Scientist: A phenylalanine stands out on a helix crowded with aromatic residues in our target, a bacterial polymerase nucleotidyl transferase domain-containing protein. The binder is a nanobody, numbered sequentially along its chain.

Target: MIMLIEKNKTHLEELCKKYHVQKLELFGSAVTNNFDPANSDLDFLVQFQPLNQGELFAFYFDFLNDLRSLFGLKIDLITLESVNNPHLKIAIAPQRKTLYAA

Starting binder: QVQLQESGGGLVQPGGSLRLSCSASGSTFNIEGTGWYRQALGKQRELVANIFSDGSTYYIDSVKGRFTISRDNAKNMVYLQMNSLKPEDTAVYFCNAFKRKSPDLGIYEQYWGQGTQVTVSS

A model of the two together, with the target as the first chain:
């Protein structure tokens, strides 16, 4: 269980609303029994509501920066809009936990 | 692996103009966008403008019609022409570039120059 996510859930939801996130999922070591907040990265998969290209990248980088500030950890943020390999989309994170859905 | 260097900052009166330049070197072939951010004293860094690999551009509302971003691919240069400058445009301007961290994933990384000061004061 990820207590760090739960402690910050209200602020995380505010960031998702601010940056027009449609869905945010957690994957990787954070969804396993072996997560260590002192030493682990957080891996997120994000889907934004429809945005033009300029908005997408502006919001992507600002959201990433605010996630880093919120959790104080190394953050990997993957956008579904930019995943080019359909087999990779299927395989990226079969074990995922939904944290936010608009 | 991408190095960015800004030039062209300075002191200018309100209503004046400046042209910022950004040279890129290193592994530049797969850059997806290049642009400018600015940071005023005591504020967070904010996007100003981007030019993307397909030539399309993006501007924040406060600079539309006054600033123009352009690119010279032969020289690996990106320019920001700033016209009708206002005191609120005073900031350090940073050149920025971004590209995919890997070809298949939607993970991006940014590269930054050291910044150039623009001061608009009477």
């Amino acid at each position: 269980m990820i207590m760090l996510i739960e402690k910050n859930k209200t602020h995380l939801e505010e960031l998702c609303k601010k940056y027009h996130v449609q869905k945010l999922e957690l994957f990787g070591s954070a969804v396993t029994n072996n997560f260590d907040p002192a030493n682990s990265d957080l891996d997120f998969l994000v889907q934004f509501q429809p945005l033009n290209q300029g908005e997408l990248f502006a919001f992507y980088f600002d959201f990433l920066n605010d996630l880093r500030s919120l959790f104080g950890l190394k953050i990997d943020l993957i956008t579904l809009e930019s995943v080019n390999n359909p087999h990779l989309k299927i395989a990226i994170a079969p074990q995922r936990k939904t944290l936010y859905a608009a | 692996q991408v190095q960015l260097q800004e030039s062209g900052g300075g002191l200018v009166q309100p209503g004046g103009s400046l042209r910022l330049s950004c040279s890129a070197s290193g592994s530049t072939f797969n850059i997806e966008g290049t642009g400018w951010y600015r940071q005023a004293l005591g504020k967070q860094r904010e996007l100003v403008a981007n030019i993307f690999s397909d030539g399309s551009t993006y501007y924040i509302d406060s600079v539309k019609g006054r600033f123009t971003i352009s690119r010279d691919n032969a020289k690996n240069m990106v320019y920001l022409q700033m016209n009708s400058l206002k005191p609120e445009d005073t900031a350090v301007y940073f050149c920025n570039a971004f590209k995919r961290k890997s070809p298949d994933l939607g993970i991006y990384e940014q590269y930054w120059g050291q910044g150039t000061q623009v001061t608009v004061s009477s």

Colleague: That is the target's Phe57, near Tyr60 and Phe61. All structures and outcomes here are computed, not measured.

Scientist: Take R100L with I107R: is predicted binding stronger or weaker?

Colleague: Much weaker. In CDR3, Arg100 hydrogen-bonds to the backbone of target Ser82, and Ile107 rests on target Ile78. The variant has no reliable pose, so charge beside that hydrophobic residue is only a suspect.

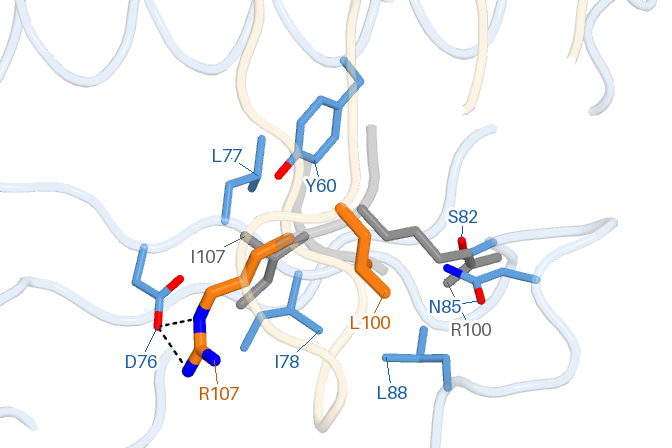
I107R and R100L near target Ile78 and Ser82, with old side chains gray, new ones orange and target residues blue. Here and below, any dashes link polar atoms that lie close in one sampled model; the text goes by what most predictions agree on, which may be fewer bonds.

Scientist: What do F98M, P103Y and L105H do to predicted binding?

Colleague: It falls sharply, leaving no trustworthy pose. Originally, Phe98 lies against target Phe57 and Phe61, Pro103's backbone bonds to target Asn84, and Leu105 meets target Leu88. Disturbed hydrophobic packing may contribute.

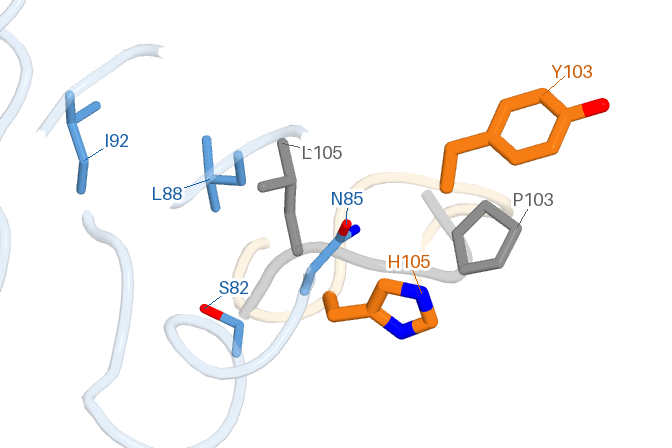
L105H and P103Y near target Asn85, Leu88 and Ile92.

Scientist: Are D54H and Y58L a predicted affinity gain?

Colleague: No, a large loss, with placement uncertain. In CDR2, Asp54 only grazes target Gln53, while Tyr58 covers target Gly54 and Glu55. Leucine may be a poor substitute for a flat ring over glycine.

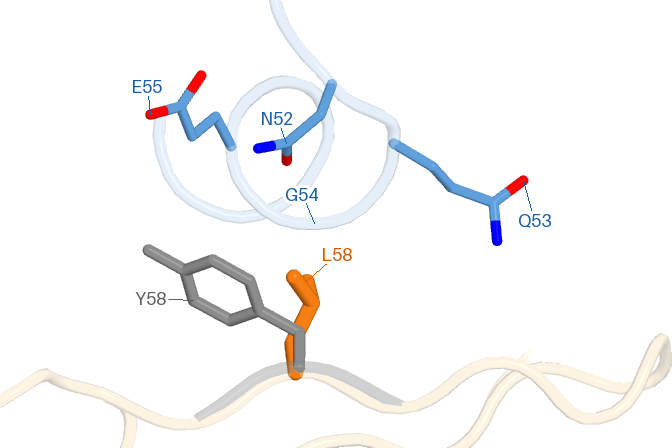
Y58L laid onto the earlier pose, near target Gly54 and Glu55.

Scientist: Is the binder expected to bind better or worse after Y58Q, G106H and I107M?

Colleague: Far worse, without a dependable pose. Besides replacing Tyr58 and Ile107, this changes Gly106, whose backbone pairs with target Thr79. Their effects cannot be separated.

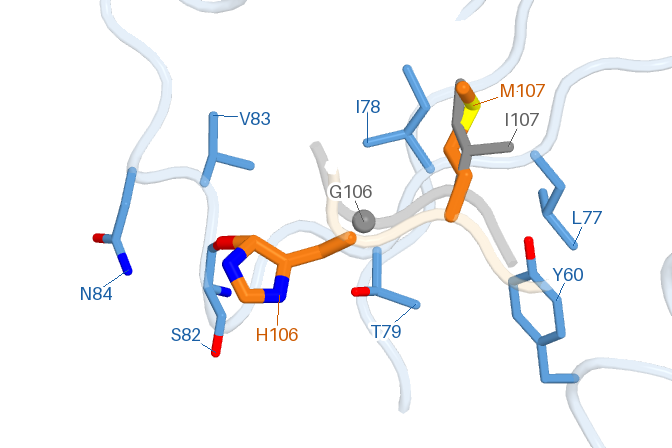
G106H and I107M near target Ile78 and Thr79.

Scientist: With Y58G, R100L and D104S, would modelled binding get stronger?

Colleague: No, it weakens greatly, and no pose is convincing. The binder's Tyr58 ring and Arg100 go, along with Asp104, which touches target Asn85 and pairs backbones with target Asn84.

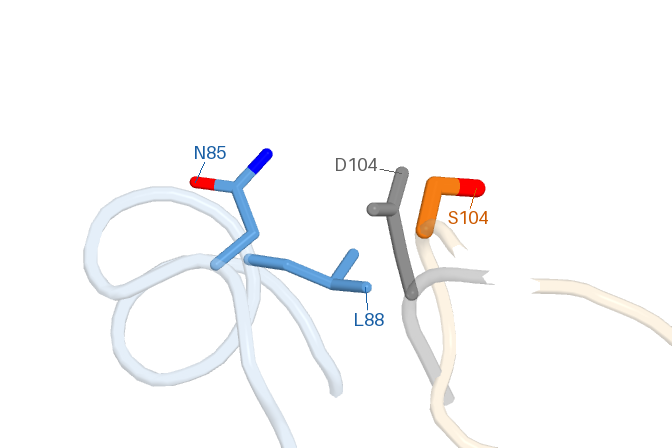
D104S laid onto the earlier pose, near target Asn85 and Leu88.

Scientist: Would E32Q, F52V and Y108H make the binder better?

Colleague: Probably not; it looks far worse and cannot be placed reliably. Glu32 in CDR1 merely brushes target Phe57, but Phe52 covers target Gln53, Gly54 and Phe57. Tyr108 nestles among the target's Phe57, Tyr60 and Phe61, where histidine may be too polar.

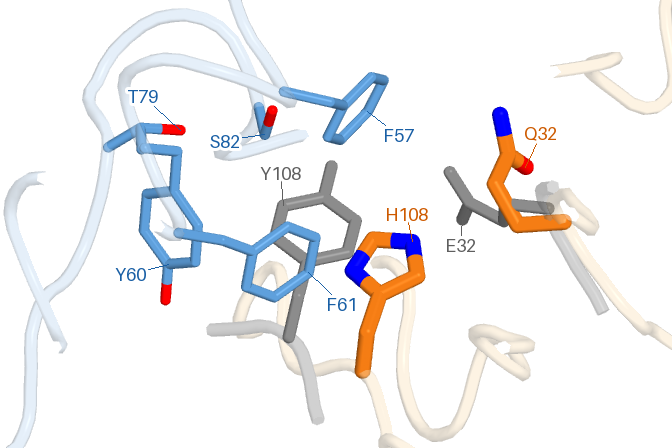
Y108H and E32Q laid onto the earlier pose, near target Phe57, Tyr60 and Phe61.

Scientist: F52R, D104S and Y108L: stronger or weaker in prediction?

Colleague: Weaker. Arg52 keeps only target Phe57, and Ser104 loses the pairing with target Asn84. Leu108 still reaches the aromatic cluster but not target Ser82. Binder Ser56 also loses its bond to target Gln53.

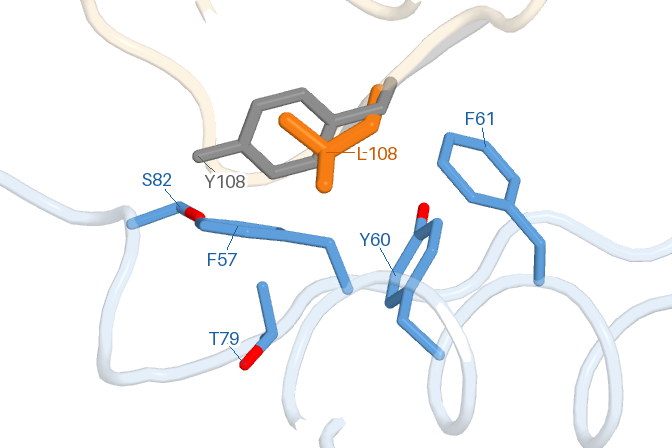
Y108L near target Phe57, Tyr60, Phe61 and Ser82.

Scientist: What is the computed consequence of F29S and G33A?

Colleague: Much weaker binding, with no settled pose. Neither CDR1 residue steadily touches the target beforehand, so contacts don't explain it; loop shape might.

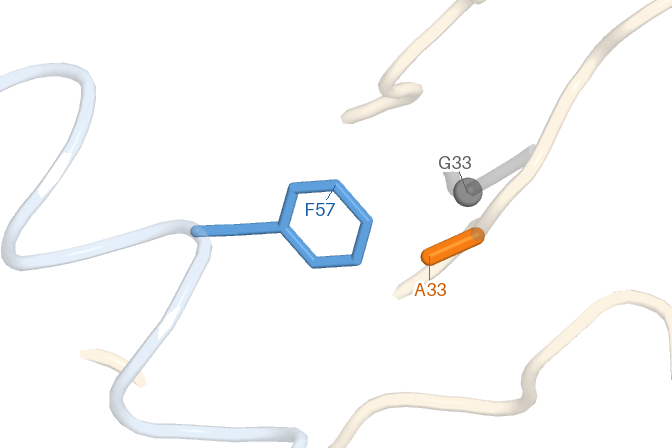
G33A near target Phe57.

Scientist: Do D54E, P103L and L105M raise predicted affinity?

Colleague: No, they reduce it. Glu54 still only skims target Gln53, and Met105 adds target Ile78 to its Leu88 contact. But binder positions 103 and 104 lose their backbone bonds to target Asn84, perhaps because proline shaped that turn.

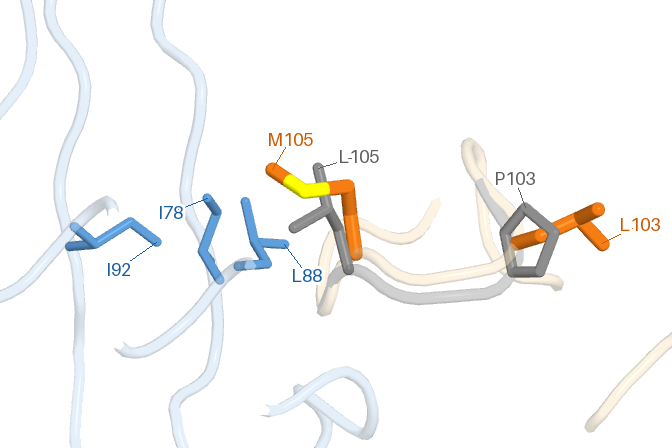
L105M and P103L near target Ile78, Leu88 and Ile92.

Scientist: After D104N and Y108F, is modelled binding better or worse?

Colleague: Better, and this variant becomes the incumbent. Phe108 keeps the aromatic packing and backbone bond to target Tyr60, giving up the hydrogen bond to target Ser82. Asn104 leaves target Asn84 and Asn85 for Leu88. Binder Arg100 and Pro103 lose their hydrogen bonds, but Lys101, previously near the like charge of target Lys74, gains a salt bridge to target Asp76. That shift may help, though neither mutation is isolated.

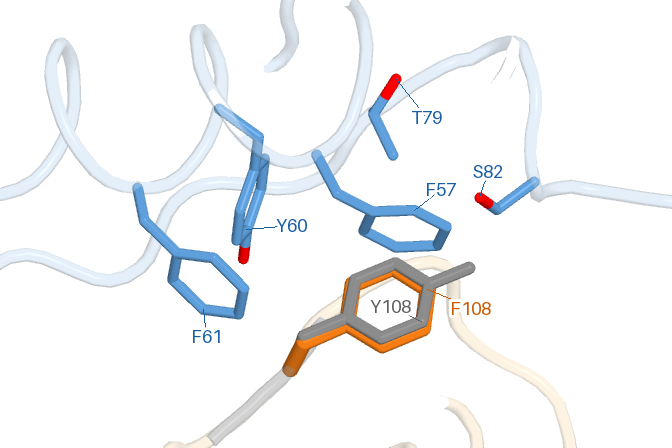
Y108F near target Phe57, Tyr60, Phe61 and Ser82.

Scientist: If the incumbent carried F52W and Y58Q, would predicted binding strengthen?

Colleague: No, it would drop steeply, with no credible pose. Both original rings lie over target Gly54; tryptophan may crowd the helix, while glutamine offers less flat surface.

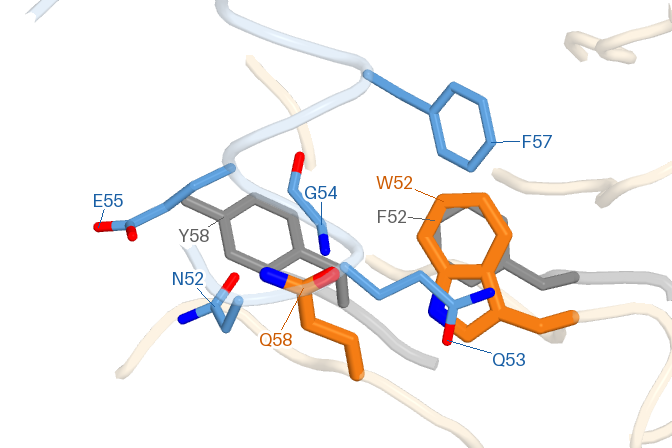
F52W and Y58Q near target Gln53, Gly54, Glu55 and Phe57.

Scientist: Would S56Q, Y58W and G106T be an improvement?

Colleague: Probably not; it looks much worse, its pose unresolved. Larger residues replace those meeting the target's Gln53, Gly54 and Thr79. Branched threonine might strain the backbone pairing with Thr79.

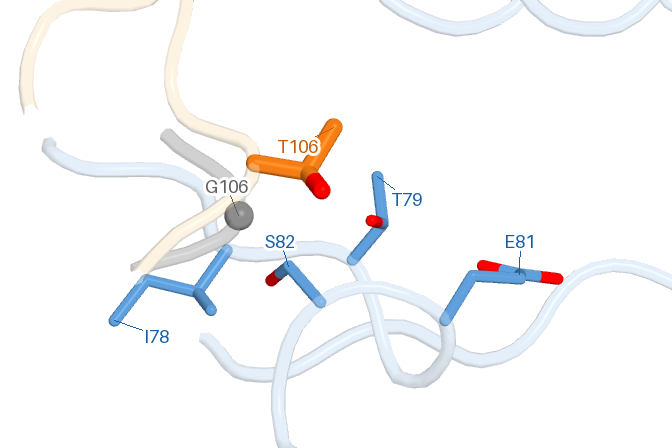
G106T near target Ile78, Thr79 and Glu81.

Scientist: Choose for F98L with F108M: stronger or weaker predicted binding?

Colleague: Far weaker, without a reliable pose. Both original rings press on target Phe57 and Phe61. The replacements remain hydrophobic, suggesting that ring shape matters too.

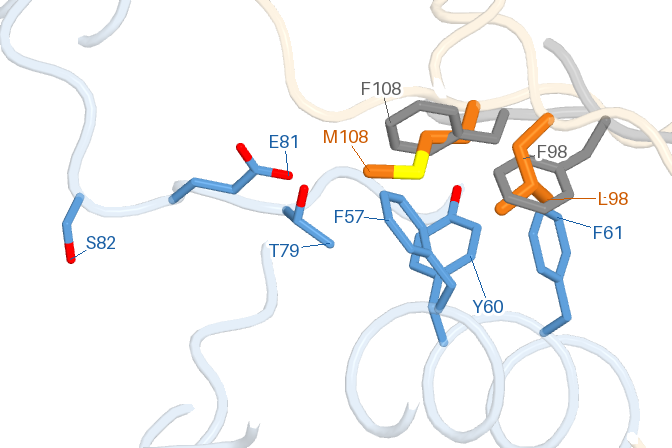
F108M and F98L near target Phe57, Tyr60 and Phe61.

Scientist: How do S56D and F108Y affect computed binding?

Colleague: It weakens. Tyr108 regains the hydrogen bond to target Ser82, while Asp56 loses serine's bond to target Gln53. The restored bond doesn't rescue the pair.

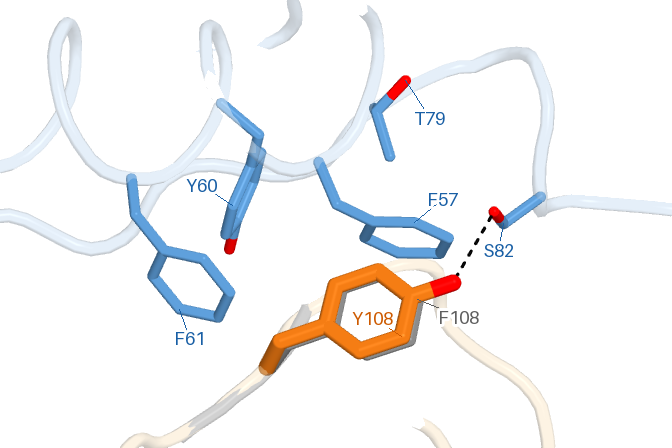
F108Y near target Phe57, Tyr60, Phe61 and Ser82.

Scientist: Do L105N and I107V bring a predicted gain in affinity?

Colleague: No, a large loss. In the incumbent, Leu105 touches target Ile92; Asn105 hardly reaches target Ser82 and Leu88. Position 107 moves from target Asp76 to Ile78. Binder Arg100 recovers its bond to target Ser82, while Ser56 loses target Gln53. Polar asparagine plausibly suits this hydrophobic patch poorly.

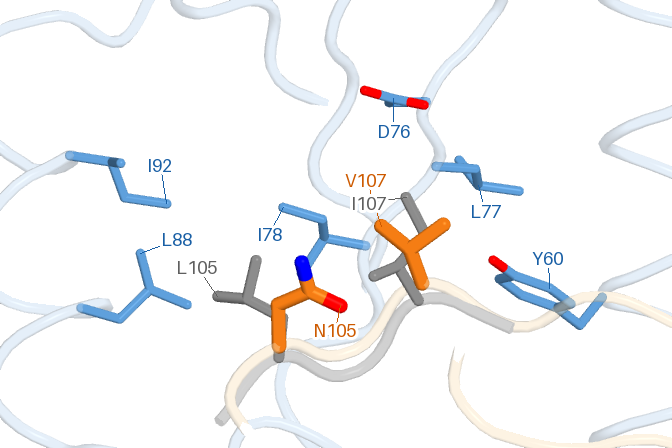
I107V and L105N near target Asp76, Ile78, Leu88 and Ile92.

Scientist: Should we expect better or worse binding after G106T and F108H?

Colleague: Much worse, with no clear pose. Gly106 pairs with target Thr79 and Phe108 sits in the aromatic cluster. Both mutations appeared in earlier poor variants, but never alone.

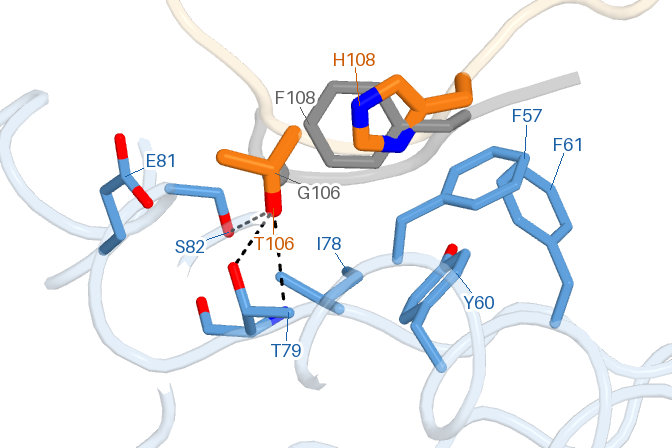
F108H and G106T near target Phe57, Tyr60, Phe61 and Thr79.

Scientist: With F52V, R100Y and G106N, would predicted binding get stronger?

Colleague: Yes, and this becomes the incumbent. Asn106 keeps glycine's pairing with target Thr79, adds hydrogen bonds to the target's Thr79 and Glu81 backbones and to Asn85, and nestles against Thr79, Val83 and Leu88. Its amide, both donor and acceptor, seems suited to that loop. Tyr100 lies on target Val83 and Asn85, whereas arginine only grazed Ser82.

Val52 keeps target Gln53 and Phe57 but leaves Gly54, whose backbone now bonds to binder Asn50 and Ser56. Binder Asp54 settles against target Gln53 as Ser56 releases it, and Ile107 leaves target Asp76. The credit belongs to the combination, especially as F52V also appeared in a poor variant.

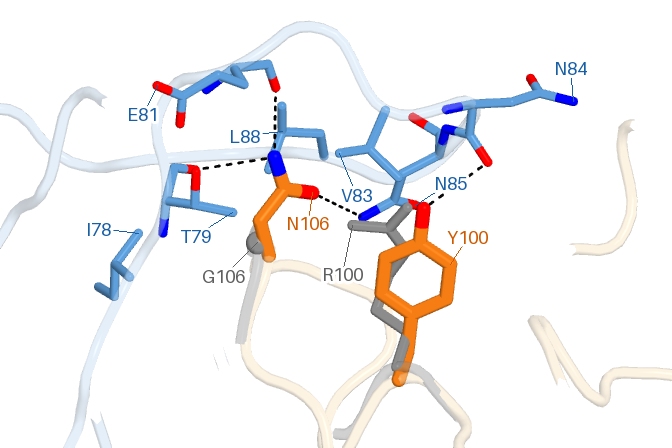
G106N and R100Y near target Thr79, Glu81, Val83, Asn85 and Leu88.

Scientist: Would N50H and Q110R improve the binder?

Colleague: Probably not; it looks far worse, with placement in doubt. Asn50 bonds to target Gly54's backbone and Gln110 rests on target Phe61. Bulkier replacements may not fit.

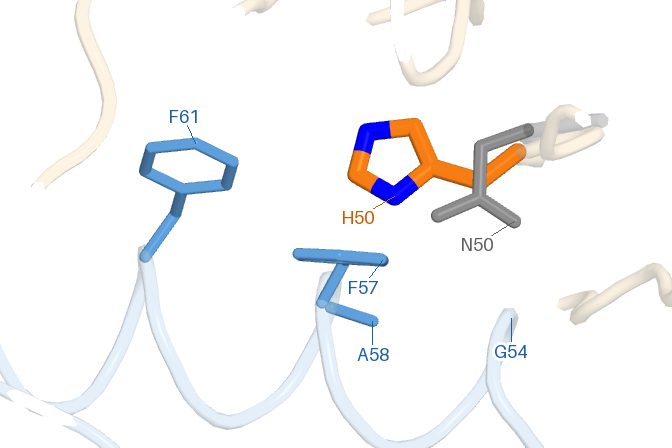
N50H near target Gly54, Phe57 and Ala58.

Scientist: And N50G with F98K: is modelled binding stronger or weaker?

Colleague: Much weaker, with no dependable pose. Glycine removes the amide that bonds to target Gly54, and lysine probably suits target Phe57 and Phe61 poorly.

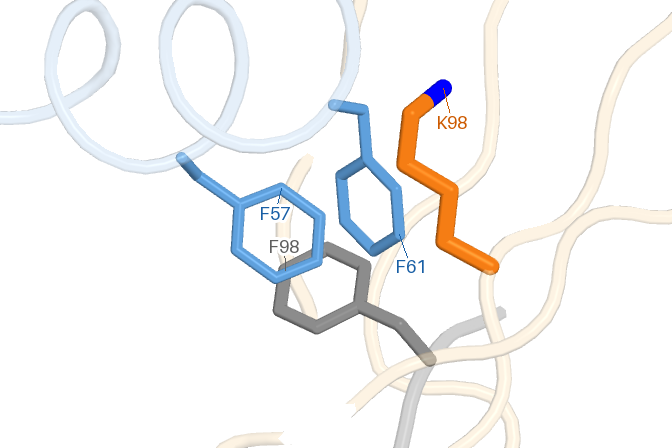
F98K near target Phe57 and Phe61.

Scientist: Which design comes out best?

Colleague: The one carrying F52V, R100Y, D104N, G106N and Y108F. It is predicted to bind better than the start, with moderate confidence in its interface.

Its sequence: QVQLQESGGGLVQPGGSLRLSCSASGSTFNIEGTGWYRQALGKQRELVANIVSDGSTYYIDSVKGRFTISRDNAKNMVYLQMNSLKPEDTAVYFCNAFKYKSPNLNIFEQYWGQGTQVTVSS

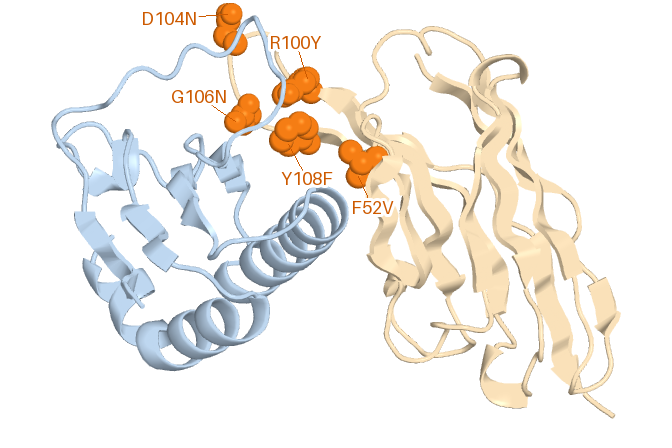
The final complex, with target pale blue, binder pale orange and side chains differing from the start as orange spheres.

Scientist: So what does this target want?

Colleague: The predictions favor phenylalanines at binder positions 98 and 108 against the target's aromatic cluster, and Tyr58 over its helix around Gly54. Nearby, they favor compact Val52, with Asn50 and Ser56 bonding to that glycine's backbone. In CDR3, they favor Asn106 bonding around target Thr79, Tyr100 on target Val83, and hydrophobic Leu105 and Ile107 on target Ile78. Lys101 pairs with target Asp76, and Asn104's backbone with target Lys89.

They disfavor variants that replace Tyr58 or Phe98, put polar or charged residues at 98, 105 or 107, put histidine at 108, or alter Phe29 and Gly33. Since mutations always came in groups, these single-position preferences remain inferences.